# Changing a minibinder against a Micrococcaceae SHSP domain-containing protein

The target is an SHSP domain-containing protein from Micrococcaceae.

Target sequence, possibly one domain of the protein: MMQTEVLRDFDRLVQRAFNTQLSSEPVHPMPMEAWKDDTGFHAEFDLPGVDAEQIDMAVEKNILTIRAERAKPADRQHIAGSERLWGHFTRELILGDHLDTESIQATYVDGVLRVDIAVAESAKPRRIQVAVGQGKKNPKEITS

Starting binder sequence: QEVEIYGDVDERVIREILRLVRKHMRPDDPGEAKFFLFPSDDGEKYFAIAYYDDNGRLYIYIFN

This is the structural model for those sequences.
Amino acid sequence: MMQTEVLRDFDRLVQRAFNTQLSSEPVHPMPMEAWKDDTGFHAEFDLPGVDAEQIDMAVEKNILTIRAERAKPADRQHIAGSERLWGHFTRELILGDHLDTESIQATYVDGVLRVDIAVAESAKPRRIQVAVGQGKKNPKEITS
Amino acid sequence: QEVEIYGDVDERVIREILRLVRKHMRPDDPGEAKFFLFPSDDGEKYFAIAYYDDNGRLYIYIFN
């Protein structure tokens, strides 16, 4: 399927992008998944072992930025191997102009940050009701 | 500027993502991929990843 080929390339594209960030220490992307349904867009981010109060989320100019920190424990000895990432984690999501950035919902449960973003009401189709006048008119209305 | 777009989508969706890319991304900052969530005029919701390479070529991957 076309979707499967894109998913294999997705991981490489994300890693390439974050490897070019310039900072005094490495900034890591956390694993994520995004999906959509009738209520809008949703995303989940793997942030195990992060203090929820250390998760910083901000929206500016339709860019949602998620930042978190997971500090490496200082008291581990004789580490045989390590694949876990420590330090700073970030992701940015660029939100189209028609998303409701004022009501973004975020929850952190079991090490997973969930974000829910609705489509703005002004962008949804609306039916316009046609009013029928009863014609009790006053012809002396002022013009110009 | 050369653009390479992947995704079997309507021209309206392509126009929308190009507008968002031009608003939020610059060719003189290559290598930084951006992830987009956007509804389109066709009533559907889309995802995209976009980045500029070192030569300023724009790559866009669109998912539905």

All structures and outcomes described here are computed predictions, unverified by measurement.

## Trial 1: Y51M

Q: Imagine a binder that differs from the starting design only by Y51M. How would its predicted affinity compare?

A: It is comparable, so the starting design remains the current lead. Neither tyrosine nor methionine at this position on the binder's third strand keeps a lasting contact with the target.

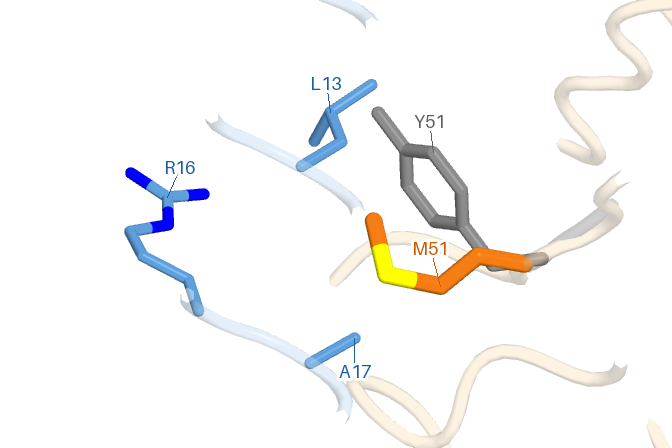
Y51M, with the old side chain in gray, the new one in orange, and target residues L13, R16 and A17 in blue. Here and below, any dashes link polar atoms that lie close in one sampled model; the text follows the consensus of the predictions, so the two can differ.

## Trial 2: F35V

Q: True or false: F35V is predicted to outperform the current lead.

A: False, it is predicted to underperform. On the binder's second strand, valine keeps the backbone hydrogen bond to target I94 and adds contact with target F10 and L93. The contacts do not explain the decline, though valine's small, branched shape may fit less well.

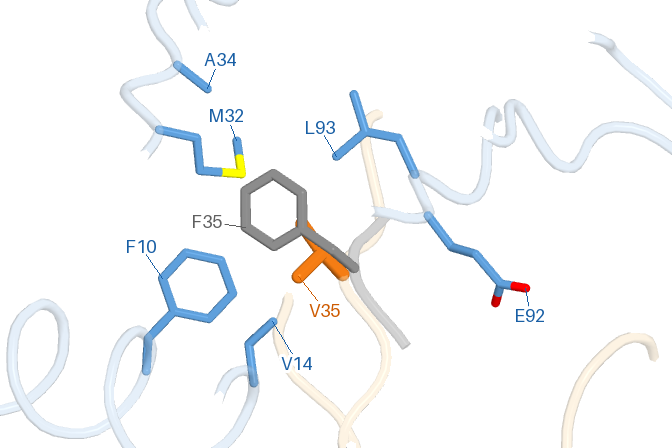
F35V with target residues including F10, M32, A34 and L93.

## Trial 3: L37I

Q: If L37I went into the binder, would the modelled complex be more or less stable?

A: Far less stable. L37, on the second strand, nestles against target F41, L93 and L95. Isoleucine keeps the backbone hydrogen bonds to target I94 and G96 but trades L93 and L95 for target L99. Elsewhere, binder Y61 meets target V6, and binder K45 loses its backbone hydrogen bond to target K36. Both side chains are equally large, so this hydrophobic patch probably discriminates by shape.

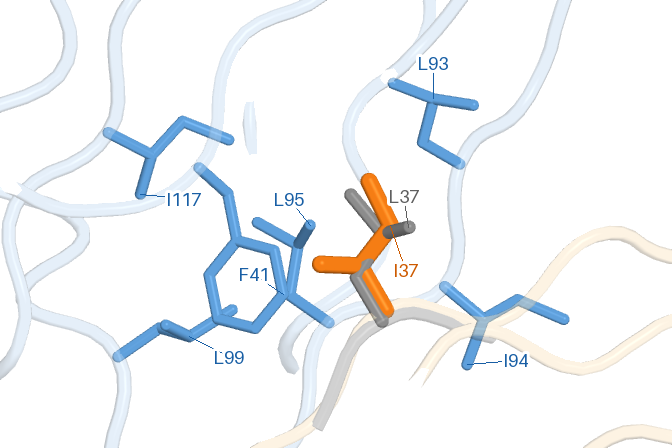
L37I with target residues including F41, L93, L95 and L99.

## Trial 4: K45Q

Q: Is K45Q predicted to be an improvement on the current lead?

A: No, it is a large step backward. K45, on the third strand, lies against target K36, G40, F41 and V119, and hydrogen-bonds to K36 and the backbone of target D37. With the shorter, neutral glutamine, the binder cannot be placed reliably, suggesting that lysine's reach or charge matters.

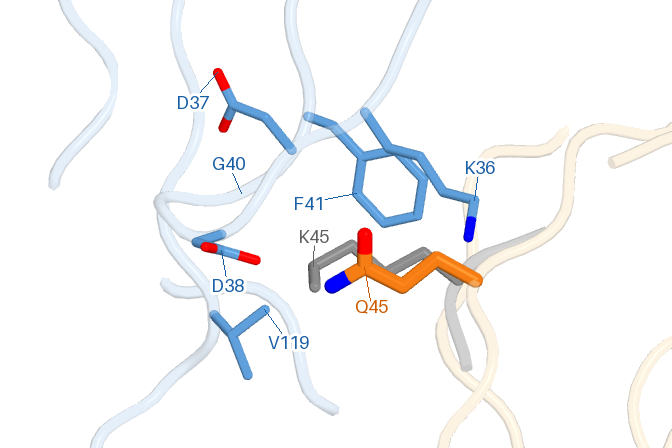
K45Q with target residues including K36, D37, F41 and V119.

## Trial 5: K45H

Q: Assume K45H is introduced. Is binding predicted to drop?

A: Yes, sharply. Again no trustworthy binding arrangement emerges. Histidine's compact, mostly neutral ring presumably cannot both lie along target F41 and V119 and reach the backbone of target D37, as lysine does.

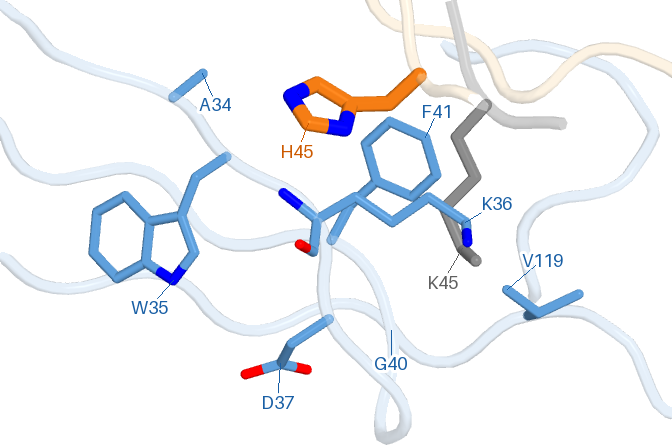
K45H with target residues including K36, D37, G40 and F41.

## Trial 6: A33D

Q: Imagine the current lead with only A33D changed. How would its predicted affinity compare?

A: It is roughly unchanged, and alanine stays. A33 sits in a binder loop without engaging the target. Aspartate forms a salt bridge with target R16 and touches target A17, yet these contacts bring no clear benefit.

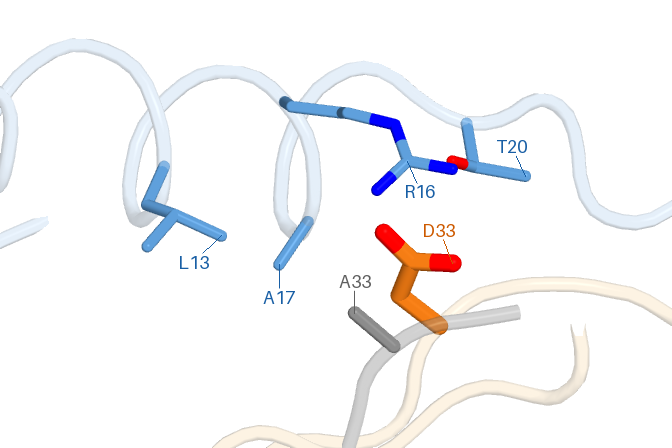
A33D with target L13, R16, A17 and T20.

## Trial 7: A33E

Q: True or false: A33E is predicted to bind better than the current lead.

A: True, and this variant becomes the current lead. Where alanine offers no lasting contact, glutamate forms a salt bridge with target R16 and rests against target L13. Aspartate pairs with R16 too, so the advantage may come from glutamate's extra length, which lets it reach L13.

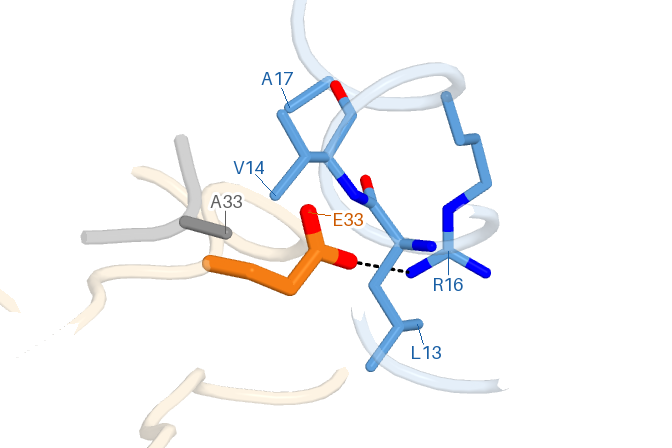
A33E with target L13, V14, R16 and A17.

## Trial 8: F35L

Q: If F35L went into the binder, would the modelled complex be more or less stable?

A: About equally stable, so phenylalanine stays. In the current lead, binder F35 touches target F10, A34 and L93. Leucine touches target M32 and L93 and preserves the backbone bond to target I94. It may supply enough hydrophobic bulk where valine falls short.

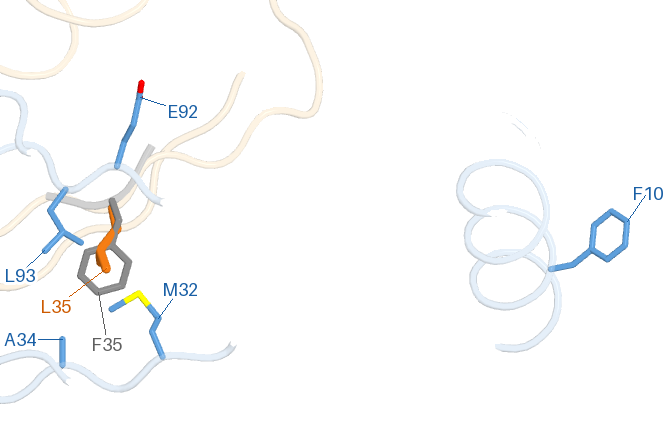
F35L with target residues including F10, M32, A34 and L93.

## Trial 9: Y46Q

Q: Is Y46Q predicted to improve on the current lead?

A: No, it is a major setback. Y46, on the third strand, only grazes target F41, yet the glutamine variant has no dependable placement on the target. So slight a contact cannot explain this. The ring may instead steady the strand carrying binder K45 and F47.

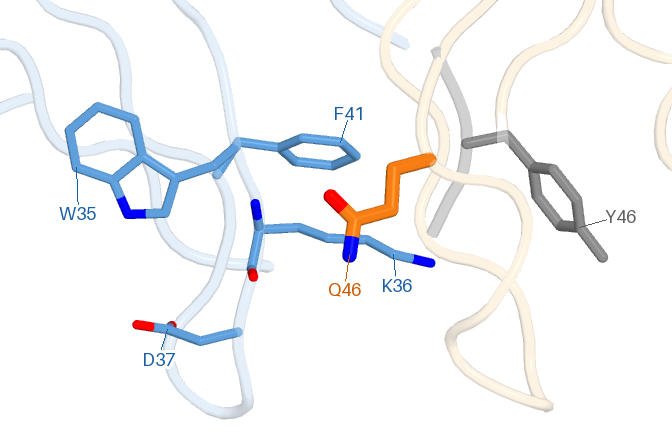
Y46Q laid onto the earlier design's pose, with target W35, K36, D37 and F41.

## Trial 10: P39A

Q: Assume P39A is introduced. Is binding predicted to drop?

A: No, it is predicted to rise, and P39A joins A33E in the current lead. Proline, on the second strand, touches target H98 and L99, whereas alanine meets target V119. Binder K23 also loses its salt bridge to target D97, and binder L37 its contact with target L93. The contacts alone do not explain the gain, but removing proline's rigid ring may let the strand settle better.

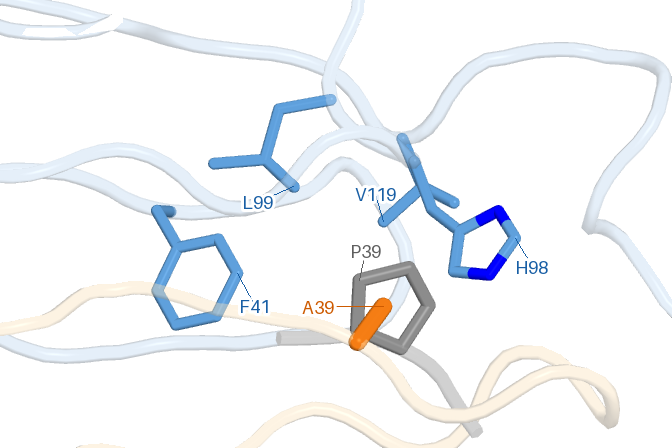
P39A with target F41, H98, L99 and V119.

## Trial 11: S40Y

Q: Imagine a binder that differs from the current lead only by S40Y. How would its predicted affinity compare?

A: It is lower. S40, on the second strand, brushes target H98 and A123, while tyrosine finds no consistent partner. The large ring may be hard to accommodate at this edge of the interface.

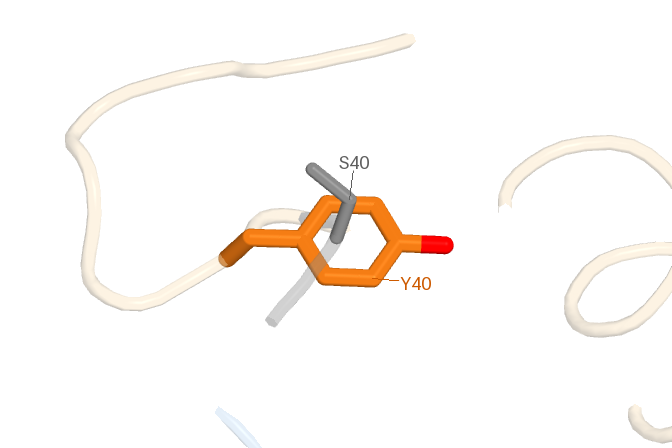
S40Y, with the old binder laid onto the new pose and no target residue near enough to draw.

## Trial 12: L37W

Q: True or false: L37W is predicted to outperform the current lead.

A: False, it is predicted to underperform badly. Tryptophan keeps leucine's backbone bonds and its contacts with target F41 and L95, and adds target A34, A43, L93 and I117. The binder shifts, and its E16 no longer sits near the like-charged target D97. Despite these apparent gains, the ring is probably too large to fit without displacing the binder.

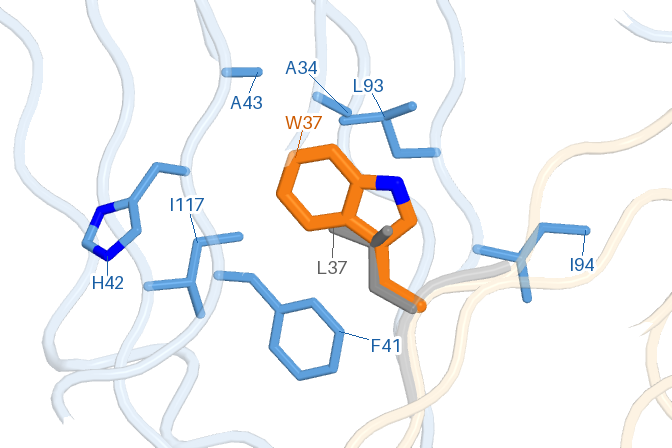
L37W with target residues including A34, F41, A43, L93 and I117.

## Trial 13: I14V

Q: With I14V in the binder, would the modelled complex be more or less stable?

A: About equally stable, and the change is not kept. Neither residue at this helix position engages the target, and the binder seems to tolerate the smaller side chain.

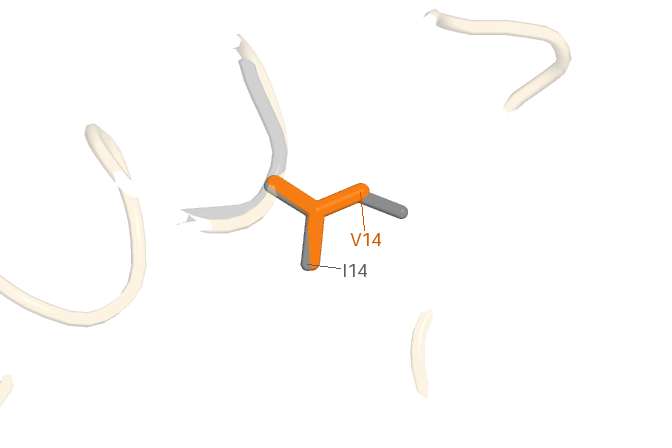
I14V, with no target residue near enough to draw.

## Trial 14: R19Q

Q: Is R19Q predicted to be an improvement on the current lead?

A: No, the two are roughly equal, so arginine stays. R19, on the binder's helix, forms a salt bridge with target D97 that glutamine gives up. The pair may be worth little, as is common for charges exposed to water.

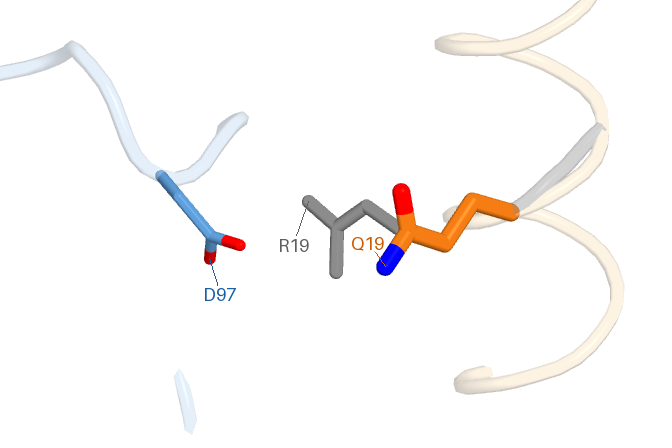
R19Q with target D97.

## Trial 15: K34I

Q: Assume K34I is introduced. Is binding predicted to drop?

A: Yes, steeply. K34, on the second strand, forms a salt bridge with target E92 and leans on target I94. Isoleucine keeps only the I94 contact. The positive charge appears important, perhaps partly because it offsets repulsion between binder E32 and target E92.

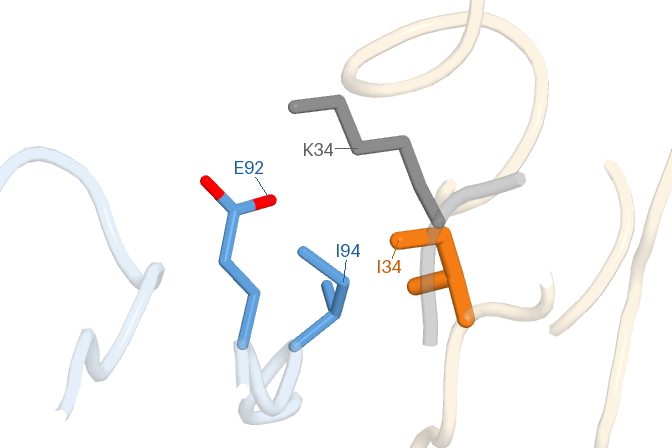
K34I with target E92 and I94.

## Trial 16: R12S

Q: Imagine the current lead with only R12S changed. How would its predicted affinity compare?

A: It is comparable, and arginine stays. Neither side chain at this helix position holds on to the target. A hydrogen bond appears between binder D41 and target H98, without evident benefit.

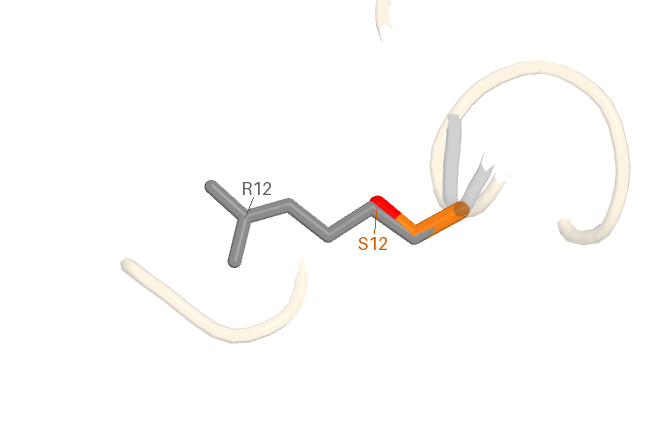
R12S, with the old binder laid onto the new pose and no target residue near enough to draw.

## Trial 17: E33A

Q: True or false: E33A is predicted to outperform the current lead.

A: False, the two are predicted to tie, so glutamate stays. By now binder E33 merely rests against target R16, without its earlier salt bridge or L13 contact. Alanine gives that up, while binder F35 gains contact with target A34 and binder D41 hydrogen-bonds to target H98. Glutamate's earlier advantage may have faded with P39A present.

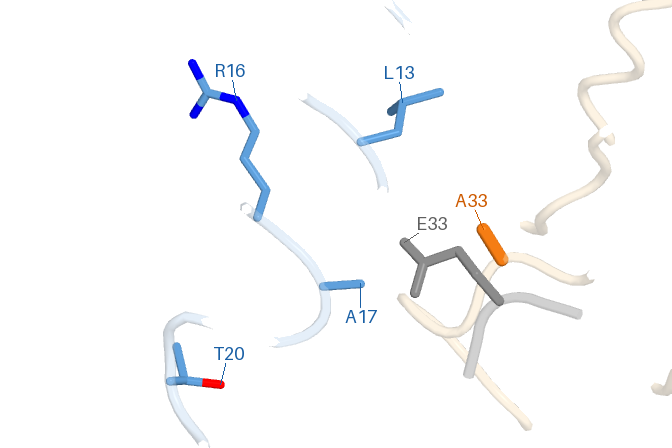
E33A with target L13, R16, A17 and T20.

## Trial 18: G31A

Q: If G31A went into the binder, would the modelled complex be more or less stable?

A: About equally stable, and glycine stays. This loop position has no persistent contact with the target, with or without the added methyl group.

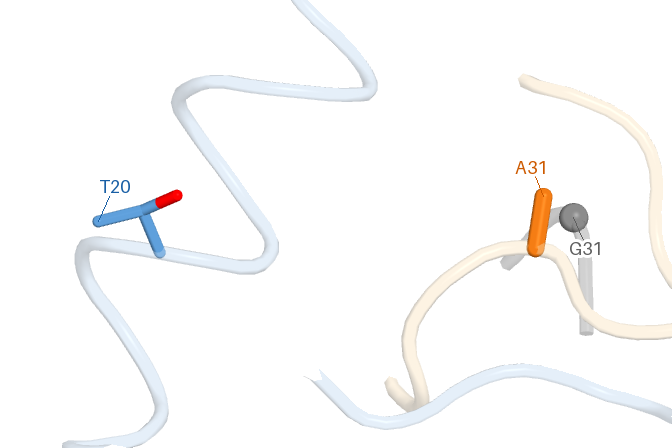
G31A with target T20.

## Trial 19: L37S

Q: Is L37S predicted to improve on the current lead?

A: No, it is a large step backward. Leucine fits against target F41 and L95, whereas the serine variant finds no reliable position on the target. A small, polar side chain probably leaves that hydrophobic patch unfilled.

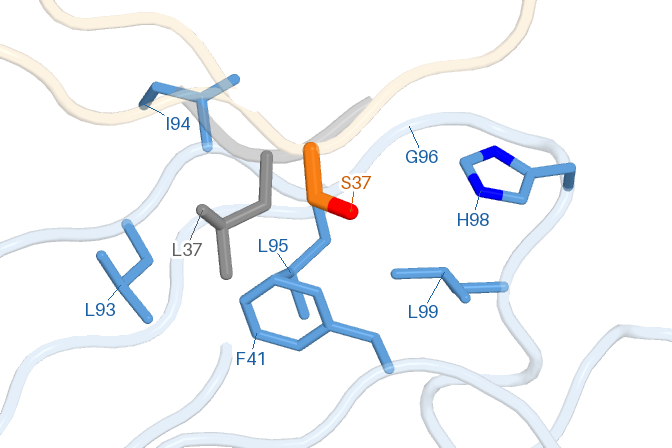
L37S with target residues including F41, L93, L95 and L99.

## The final design: A33E and P39A

The best design carries A33E and P39A and is predicted to bind far better than the starting design, with a confidently modelled interface.

Final sequence: QEVEIYGDVDERVIREILRLVRKHMRPDDPGEEKFFLFASDDGEKYFAIAYYDDNGRLYIYIFN

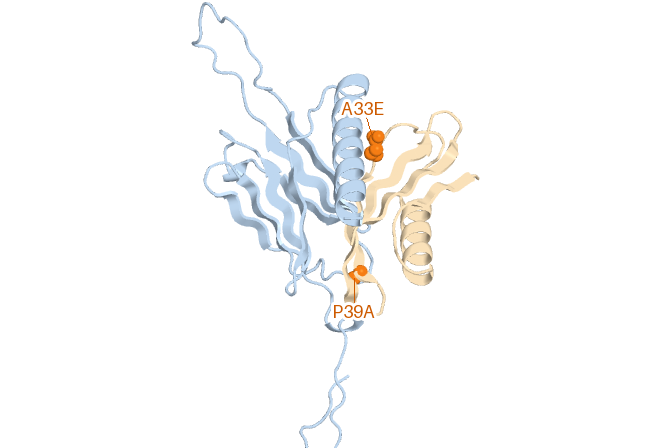
The final complex, with the target in pale blue, the binder in pale orange, and side chains that differ from the start as orange spheres.

## What this target wants from a binder

The predictions favor a binder whose second strand pairs with the target's backbone, through binder positions 35 and 37 and target I94 and G96. Position 37 favors leucine against target F41 and L95, since a differently branched, larger or small polar side chain fares far worse. Position 35 accepts phenylalanine or leucine better than valine.

The predictions also favor lysine at binder position 34, opposite target E92, and at position 45, alongside target K36, F41 and V119. Binder Y46 is best retained despite its minimal contact. Binder F36 and F47 lay aromatic rings against the target, but neither is tested.

Alanine is preferred to proline at binder position 39, and serine to tyrosine at 40. Glutamate at 33 helps the starting design but appears dispensable once A39 is present. The changes tried at binder positions 12, 14, 19, 31 and 51 make little difference.

On these predictions, avoid reshaping binder L37, replacing K34, K45 or Y46, or assuming that extra contacts mean tighter binding.